# Antibody variants against a bacterial FeoA-like protein

The target is a bacterial ferrous iron transporter FeoA-like domain-containing protein, and the binder is an antibody Fv.

Target sequence: MPLILADENIEYEIVRIAGGHGSYTKFLEMGLVPGAKLRVVYNAKGPIIVSMNGSKYALGKGLASKIIVREAA

Starting design: VH: QVQLVQSGAEVKKPGASVKVSCKASGYTSTFYSIHWVRQAPGQGLEWMGRIRLYEGKTKYAPRLQDRVTMTRDTSTSTVYMELSSLRSEDTAVYYCARRDYFDDGYHDVWGQGTTVTVSS VL: DVVMTQSPLSLPVTLGQPASISCKSSQSLVDEDQRGLFNWFQQRPGQSPRRLIYKASDRDSGVPDRFSGSGSGTDFTLKISRVEAEDVGVYYCMQYDGGILTFGQGTRLEIK

In the starting design, heavy-chain aromatic residues cover the target's N-terminal M1, P2, I4 and L5, while heavy-chain arginines and lysines pair with target D7, E8 and E71. The light chain lies against target N9, V41, Y42 and K56, and both chains reach target K45. All structures and outcomes here come from computation rather than experiment. Numbering runs sequentially along each chain, not by an antibody scheme. Each variant is compared with the baseline, the best design so far.

1. Heavy-chain R99S + light-chain D33M replaces an arginine that pairs with target E8 and hydrogen-bonds to the N43 backbone, and an aspartate that pairs with target K56. The variant is expected to be a much weaker binder. It cannot be placed reliably, so the removed salt bridges are only a plausible cause.

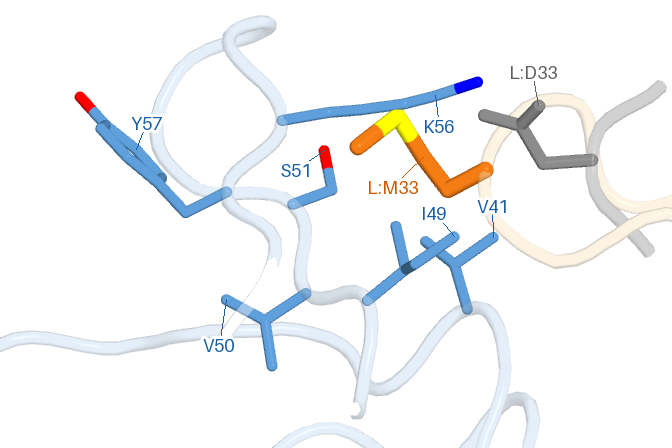
Light-chain D33M, overlaid on the earlier pose near target V41, I49 and K56, with the old side chain gray, the new orange and the target blue. The close-ups each come from a single predicted structure, whose polar contacts are dashed; a bond that most other predictions lack is treated as absent in the text.

2. Heavy-chain F31A + light-chain Q34W changes a ring resting on target P2, I4 and L5, and an amide hydrogen-bonded to target N9 and the V41 backbone. The swaps are predicted to diminish binding. The pose is uncertain; lost nonpolar contact or crowding by tryptophan could be responsible.

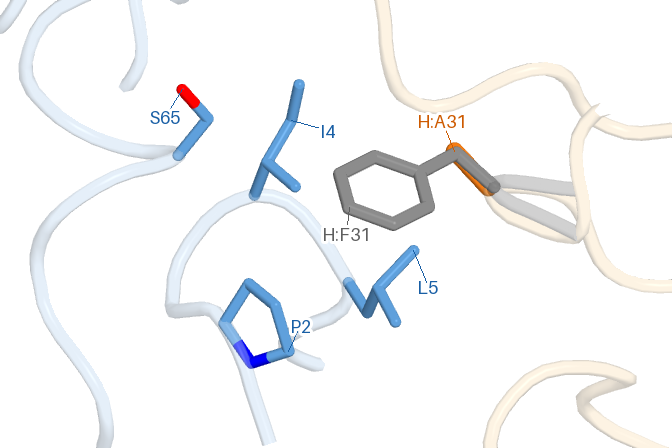
Heavy-chain F31A beside target P2, I4, L5 and S65.

3. Light-chain D33Y+D97N exchanges the aspartates that pair with target K56 and hydrogen-bond to target N9. This is predicted to boost binding greatly, and becomes the baseline. The tyrosine lies against target I49 and K56, while the asparagine keeps the hydrogen bond. Covering nonpolar surface may outweigh a salt bridge here, though neither swap is tested alone.

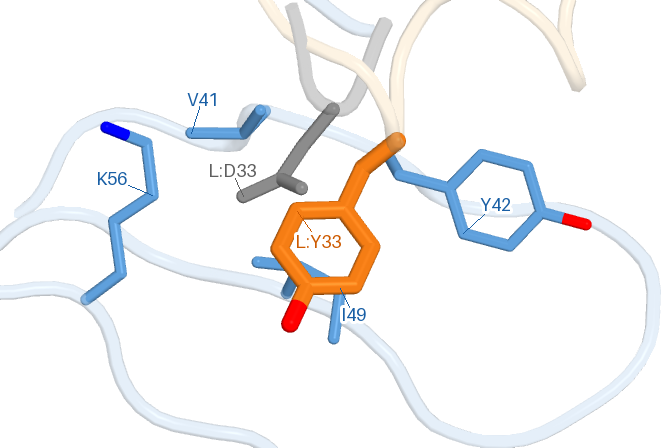
Light-chain D33Y among target V41, Y42, I49 and K56.

4. Heavy-chain Y54R + light-chain D31E alters a ring covering target M1, P2 and L5, and an aspartate touching target V41 and pairing with K56. The combination is predicted to be very damaging. No dependable pose emerges, but a charged arginine probably suits that nonpolar patch poorly.

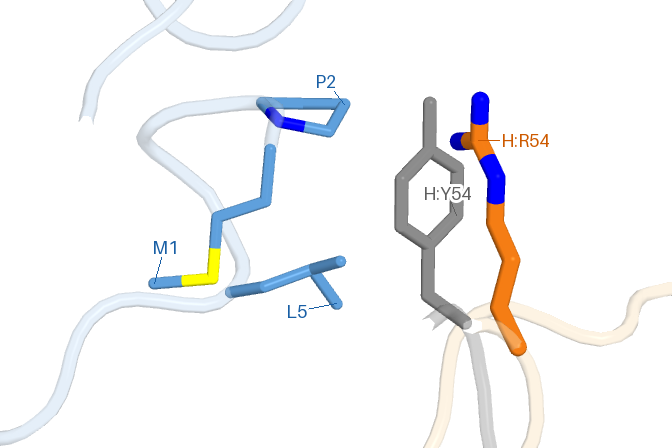
Heavy-chain Y54R, overlaid on the earlier pose near target M1, P2 and L5.

5. In heavy-chain R52H+Y54L+F102E + light-chain Q34L, the outgoing arginine pairs with target D7 and contacts M1 and L5. The two rings cover target M1, P2, I4 and L5, and the glutamine meets target N9 and V41. A far weaker binder is expected. Heavy-chain H52 keeps a hydrogen bond to the target L5 backbone, but these positions lose their links to target D7, M1 and N9. Placing glutamate against target I4 may add to the cost.

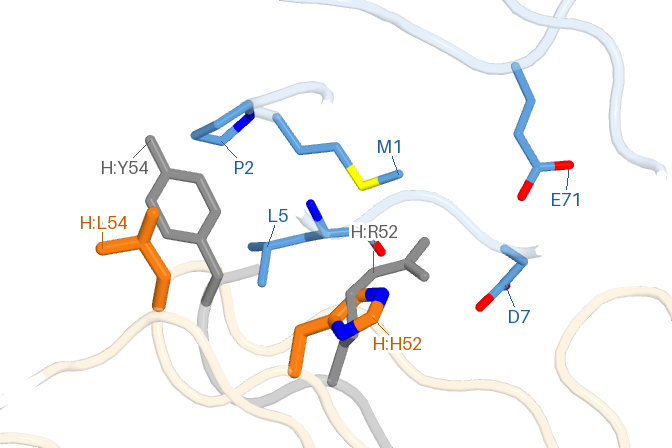
Heavy-chain R52H+Y54L near target M1, P2, L5 and D7.

6. Heavy-chain K57R + light-chain L37D changes a lysine paired with target E71 and a leucine lying on target E8 and Y42. These swaps are predicted to be very harmful. The pose is unresolved, although repulsion between the new aspartate and target E8 is a reasonable suspicion.

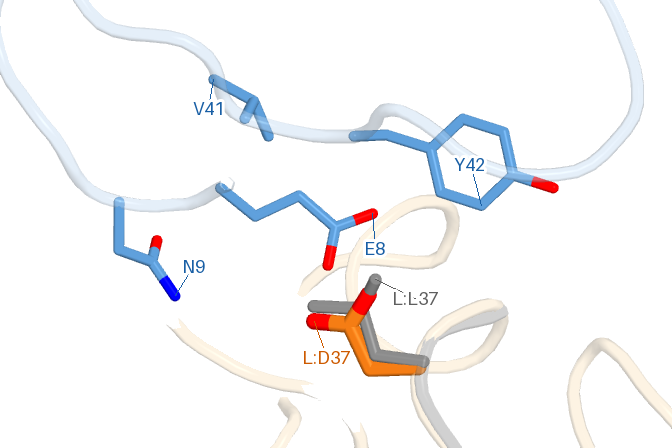
Light-chain L37D near target E8, N9, V41 and Y42.

7. Heavy-chain E55Y + light-chain N97D replaces a glutamate grazing target M1 and an asparagine hydrogen-bonded to target N9. The pair is predicted to diminish binding sharply. The hydrogen bond persists, and the new tyrosine takes over contact with target M1 from heavy-chain Y54. These small shifts do not explain so large a loss.

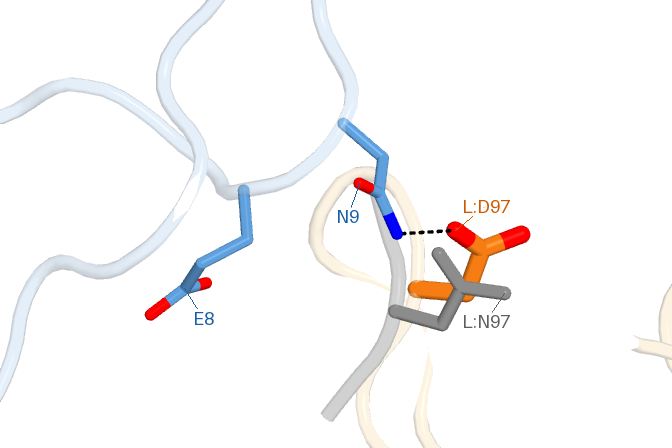
Light-chain N97D beside target E8 and N9.

8. Heavy-chain R52H + light-chain Q34A+Y96R+N97D changes the arginine contacting target M1, L5 and D7, the glutamine on target N9 and V41, a tyrosine brushing target E8, and the asparagine bonded to N9. The variant is expected to be a stronger binder and becomes the baseline. The histidine holds target L5, the alanine makes no lasting contact, and light-chain R96 forms a salt bridge with target E8. That bridge may offset the losses, since heavy-chain R52H and light-chain N97D also appear in variants that fare badly.

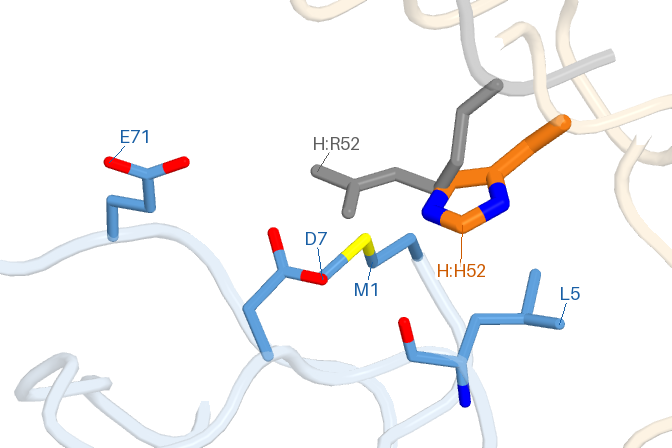
Heavy-chain R52H near target M1, L5, D7 and E71.

9. Heavy-chain K57I + light-chain A34G removes a lysine paired with target E71 and an alanine with no lasting contact. The swaps are predicted to be tolerated, with binding about unchanged, so the baseline stays. The isoleucine reaches target M1, and light-chain R96 gains a hydrogen bond to the target N43 backbone. The lost salt bridge appears replaceable.

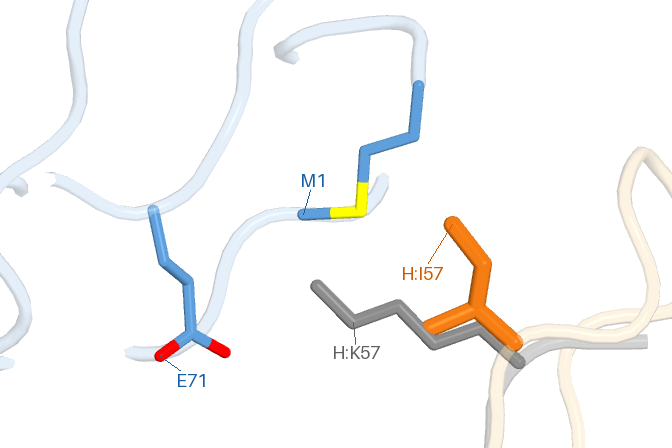
Heavy-chain K57I near target M1 and E71.

10. Heavy-chain R50H+Y54F+G105N+Y106D alters an arginine paired with target D7, a ring on target P2 and L5, a glycine without steady contact, and a ring on target K45. The set is predicted to be highly damaging. The phenylalanine and aspartate preserve packing and the asparagine stays unengaged, but the histidine only grazes target D7. Heavy-chain K59 loses that partner too. Disturbed charge pairing may be responsible, even though heavy-chain R99 picks up target D7.

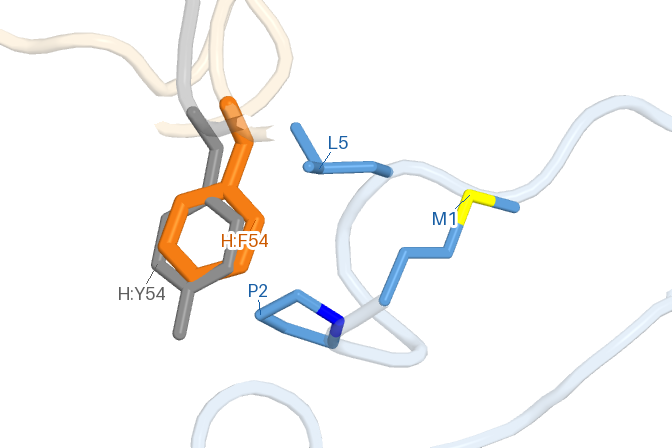
Heavy-chain Y54F beside target M1, P2 and L5.

11. Heavy-chain K59H + light-chain G36W exchanges a lysine paired with target D7 and a glycine skimming target Y42. A weaker binder is expected. The histidine hydrogen-bonds to target E71, and the tryptophan settles on target Y42, which light-chain Y33 no longer touches. The new contacts may be poor substitutes for the old.

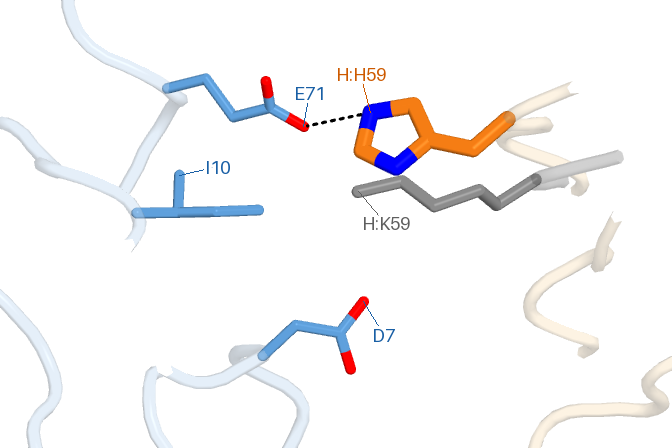
Heavy-chain K59H near target D7, I10 and E71.

12. Heavy-chain Y54H+E55L changes the ring on target P2 and L5 and the glutamate now resting on target M1. This is predicted to be very harmful. The leucine reaches target L5, but the histidine hardly does, and heavy-chain H52 loses its hydrogen bond there. A smaller, more polar ring may cover this patch less well.

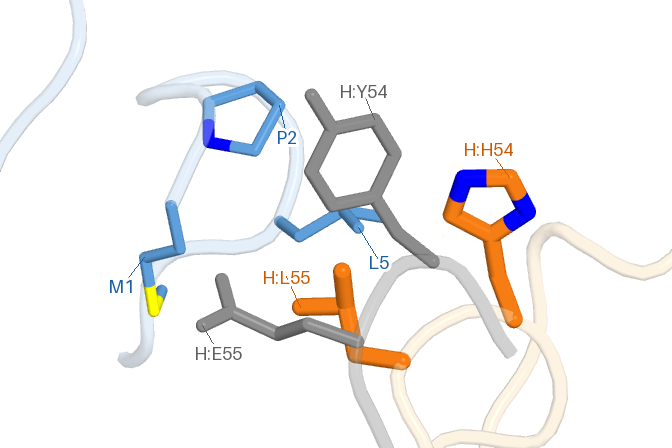
Heavy-chain Y54H+E55L beside target M1, P2 and L5.

13. Heavy-chain R50A+D104V replaces an arginine paired with target D7 and an aspartate against target K45. The variant is expected to be a much weaker binder. Neither new residue keeps steady contact. Heavy-chain H52 and R99 engage target D7, apparently without making up for the losses.

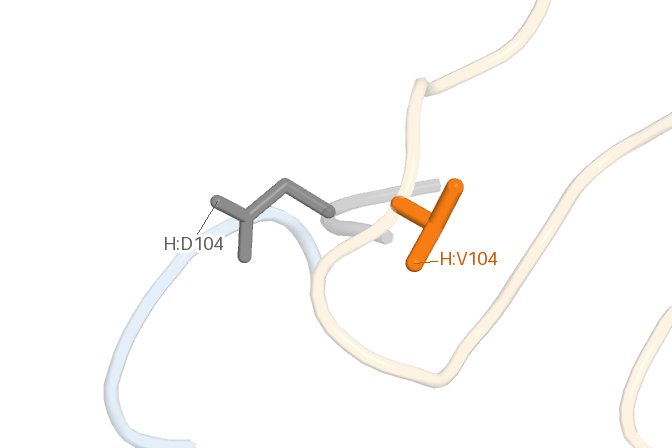
Heavy-chain D104V, with the old binder overlaid on the new pose and no target residue close enough to draw.

14. Heavy-chain Y54H + light-chain Y33S+G36N+L37S changes the ring on target P2 and L5, the ring spanning target V41, Y42, I49 and K56, the glycine near target Y42, and the leucine on target E8. Together they are predicted to diminish binding greatly. The histidine keeps its packing this time and the asparagine meets target Y42, while both serines lose the old contacts. That points toward lost light-chain packing as a cause.

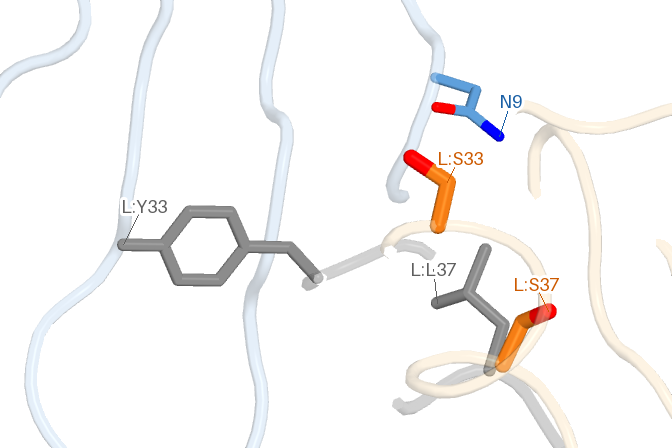
Light-chain Y33S+L37S near target N9, with the old binder overlaid on the new pose.

15. Heavy-chain D104Y + light-chain G99K enlarges the aspartate against target K45 and a glycine just reaching target D7 and E8. The swaps are predicted to be severely damaging. The lysine contacts target I10, the tyrosine finds no steady partner, and heavy-chain K59 switches from target D7 to E71. Added bulk may disturb the fit.

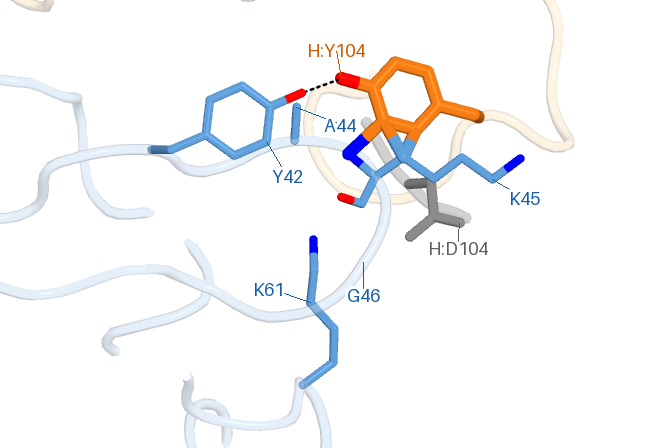
Heavy-chain D104Y near target Y42, A44, K45 and G46.

16. Heavy-chain H107L + light-chain L101A changes two residues with no lasting target contact. The pair is predicted to be advantageous and joins the baseline. Neither replacement engages the target, but heavy-chain R99 gains a salt bridge with target D7, heavy-chain D103 a backbone hydrogen bond with target K45, and light-chain L37 contact with target Y42. Some packing is lost elsewhere. The benefit is probably indirect, through how the loops settle.

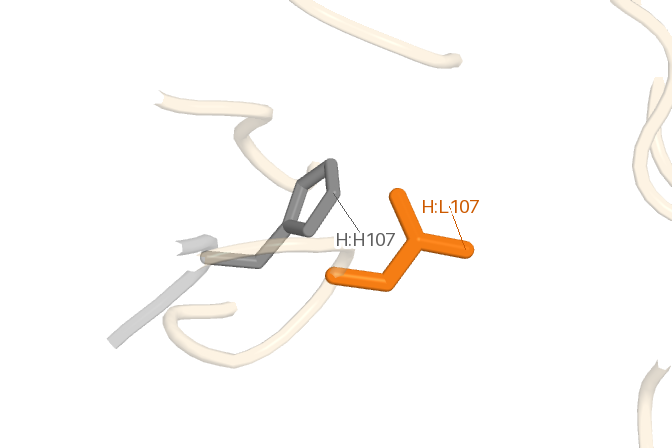
Heavy-chain H107L, with no target residue close enough to draw.

17. Heavy-chain Y101H + light-chain G36Y replaces a tyrosine lying on target I4 and L5, its backbone bonded to target K61, and the glycine skimming target Y42. The swaps are predicted to be harmless but no improvement, and are not kept. The histidine trades packing on target I4 for a hydrogen bond to its backbone, and the new tyrosine meets target Y42. Gains and losses may cancel.

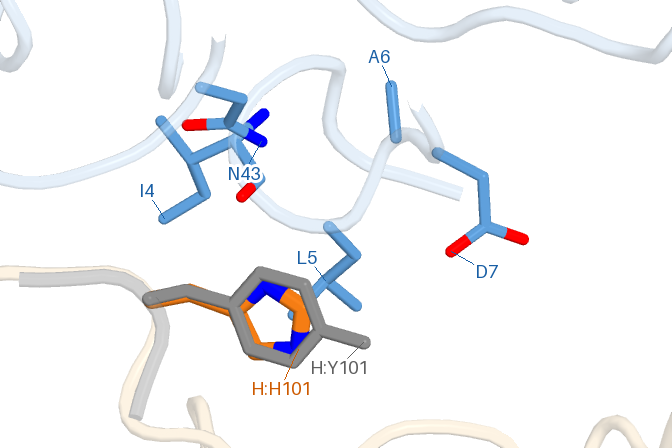
Heavy-chain Y101H near target I4, L5, D7 and N43.

18. Heavy-chain D103N+D104E + light-chain R96S+D97N alters two residues hydrogen-bonded to the target K45 backbone, the arginine paired with target E8, and the aspartate bonded to target N9. This is predicted to be harmful, so the baseline stands. Heavy-chain E104 and light-chain N97 retain their bonds, whereas heavy-chain N103 loses its backbone bond and the serine lets go of target E8. Either loss could contribute.

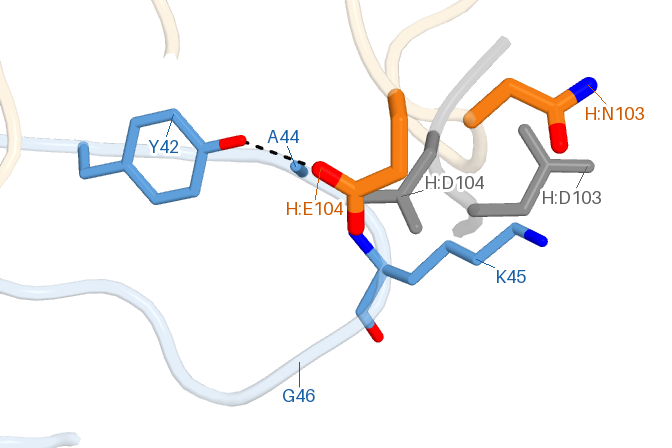
Heavy-chain D103N+D104E beside target Y42, A44, K45 and G46.

The best design overall is variant 16, carrying heavy-chain R52H+H107L and light-chain D33Y+Q34A+Y96R+L101A. Its interface is modelled with confidence, and it is expected to be a much stronger binder than the start.

Final design: VH: QVQLVQSGAEVKKPGASVKVSCKASGYTSTFYSIHWVRQAPGQGLEWMGRIHLYEGKTKYAPRLQDRVTMTRDTSTSTVYMELSSLRSEDTAVYYCARRDYFDDGYLDVWGQGTTVTVSS VL: DVVMTQSPLSLPVTLGQPASISCKSSQSLVDEYARGLFNWFQQRPGQSPRRLIYKASDRDSGVPDRFSGSGSGTDFTLKISRVEAEDVGVYYCMQRDGGIATFGQGTRLEIK

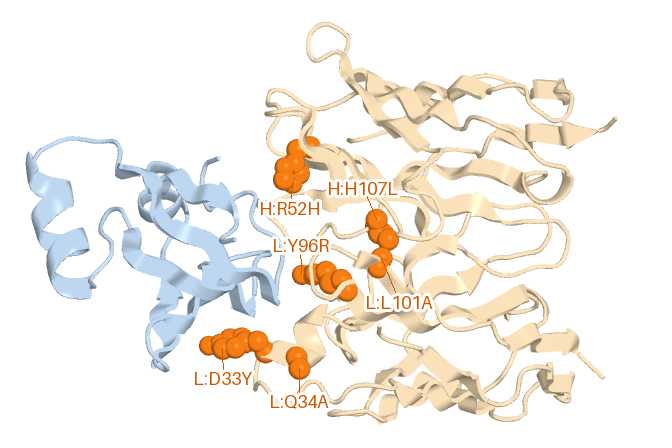
The final complex, with the target pale blue, the binder pale orange and side chains that differ from the start as orange spheres.

Because swaps always come in groups, preferences at single positions are inferences. The predictions favor aromatic cover on two surfaces: heavy-chain F31, Y54, Y101 and F102 over target P2, I4 and L5, and light-chain Y33 over target V41, Y42, I49 and K56, with nonpolar light-chain L37 nearby. They also favor arginines at heavy-chain 50 and 99 and light-chain 96, facing target D7 and E8, and acidic light-chain D31 and E32 facing target K56. Hydrogen bonds complete the fit, from heavy-chain H52 to the target L5 backbone, heavy-chain D103 and D104 to the target K45 backbone, and light-chain D97 to target N9.

Heavy-chain 57 and 101 and light-chain 34 appear to allow some variation. The predictions argue against removing the arginines that face the acidic loop in the final design, replacing heavy-chain Y54, putting valine or tyrosine at heavy-chain 104, or placing small polar side chains at light-chain 33 and 37.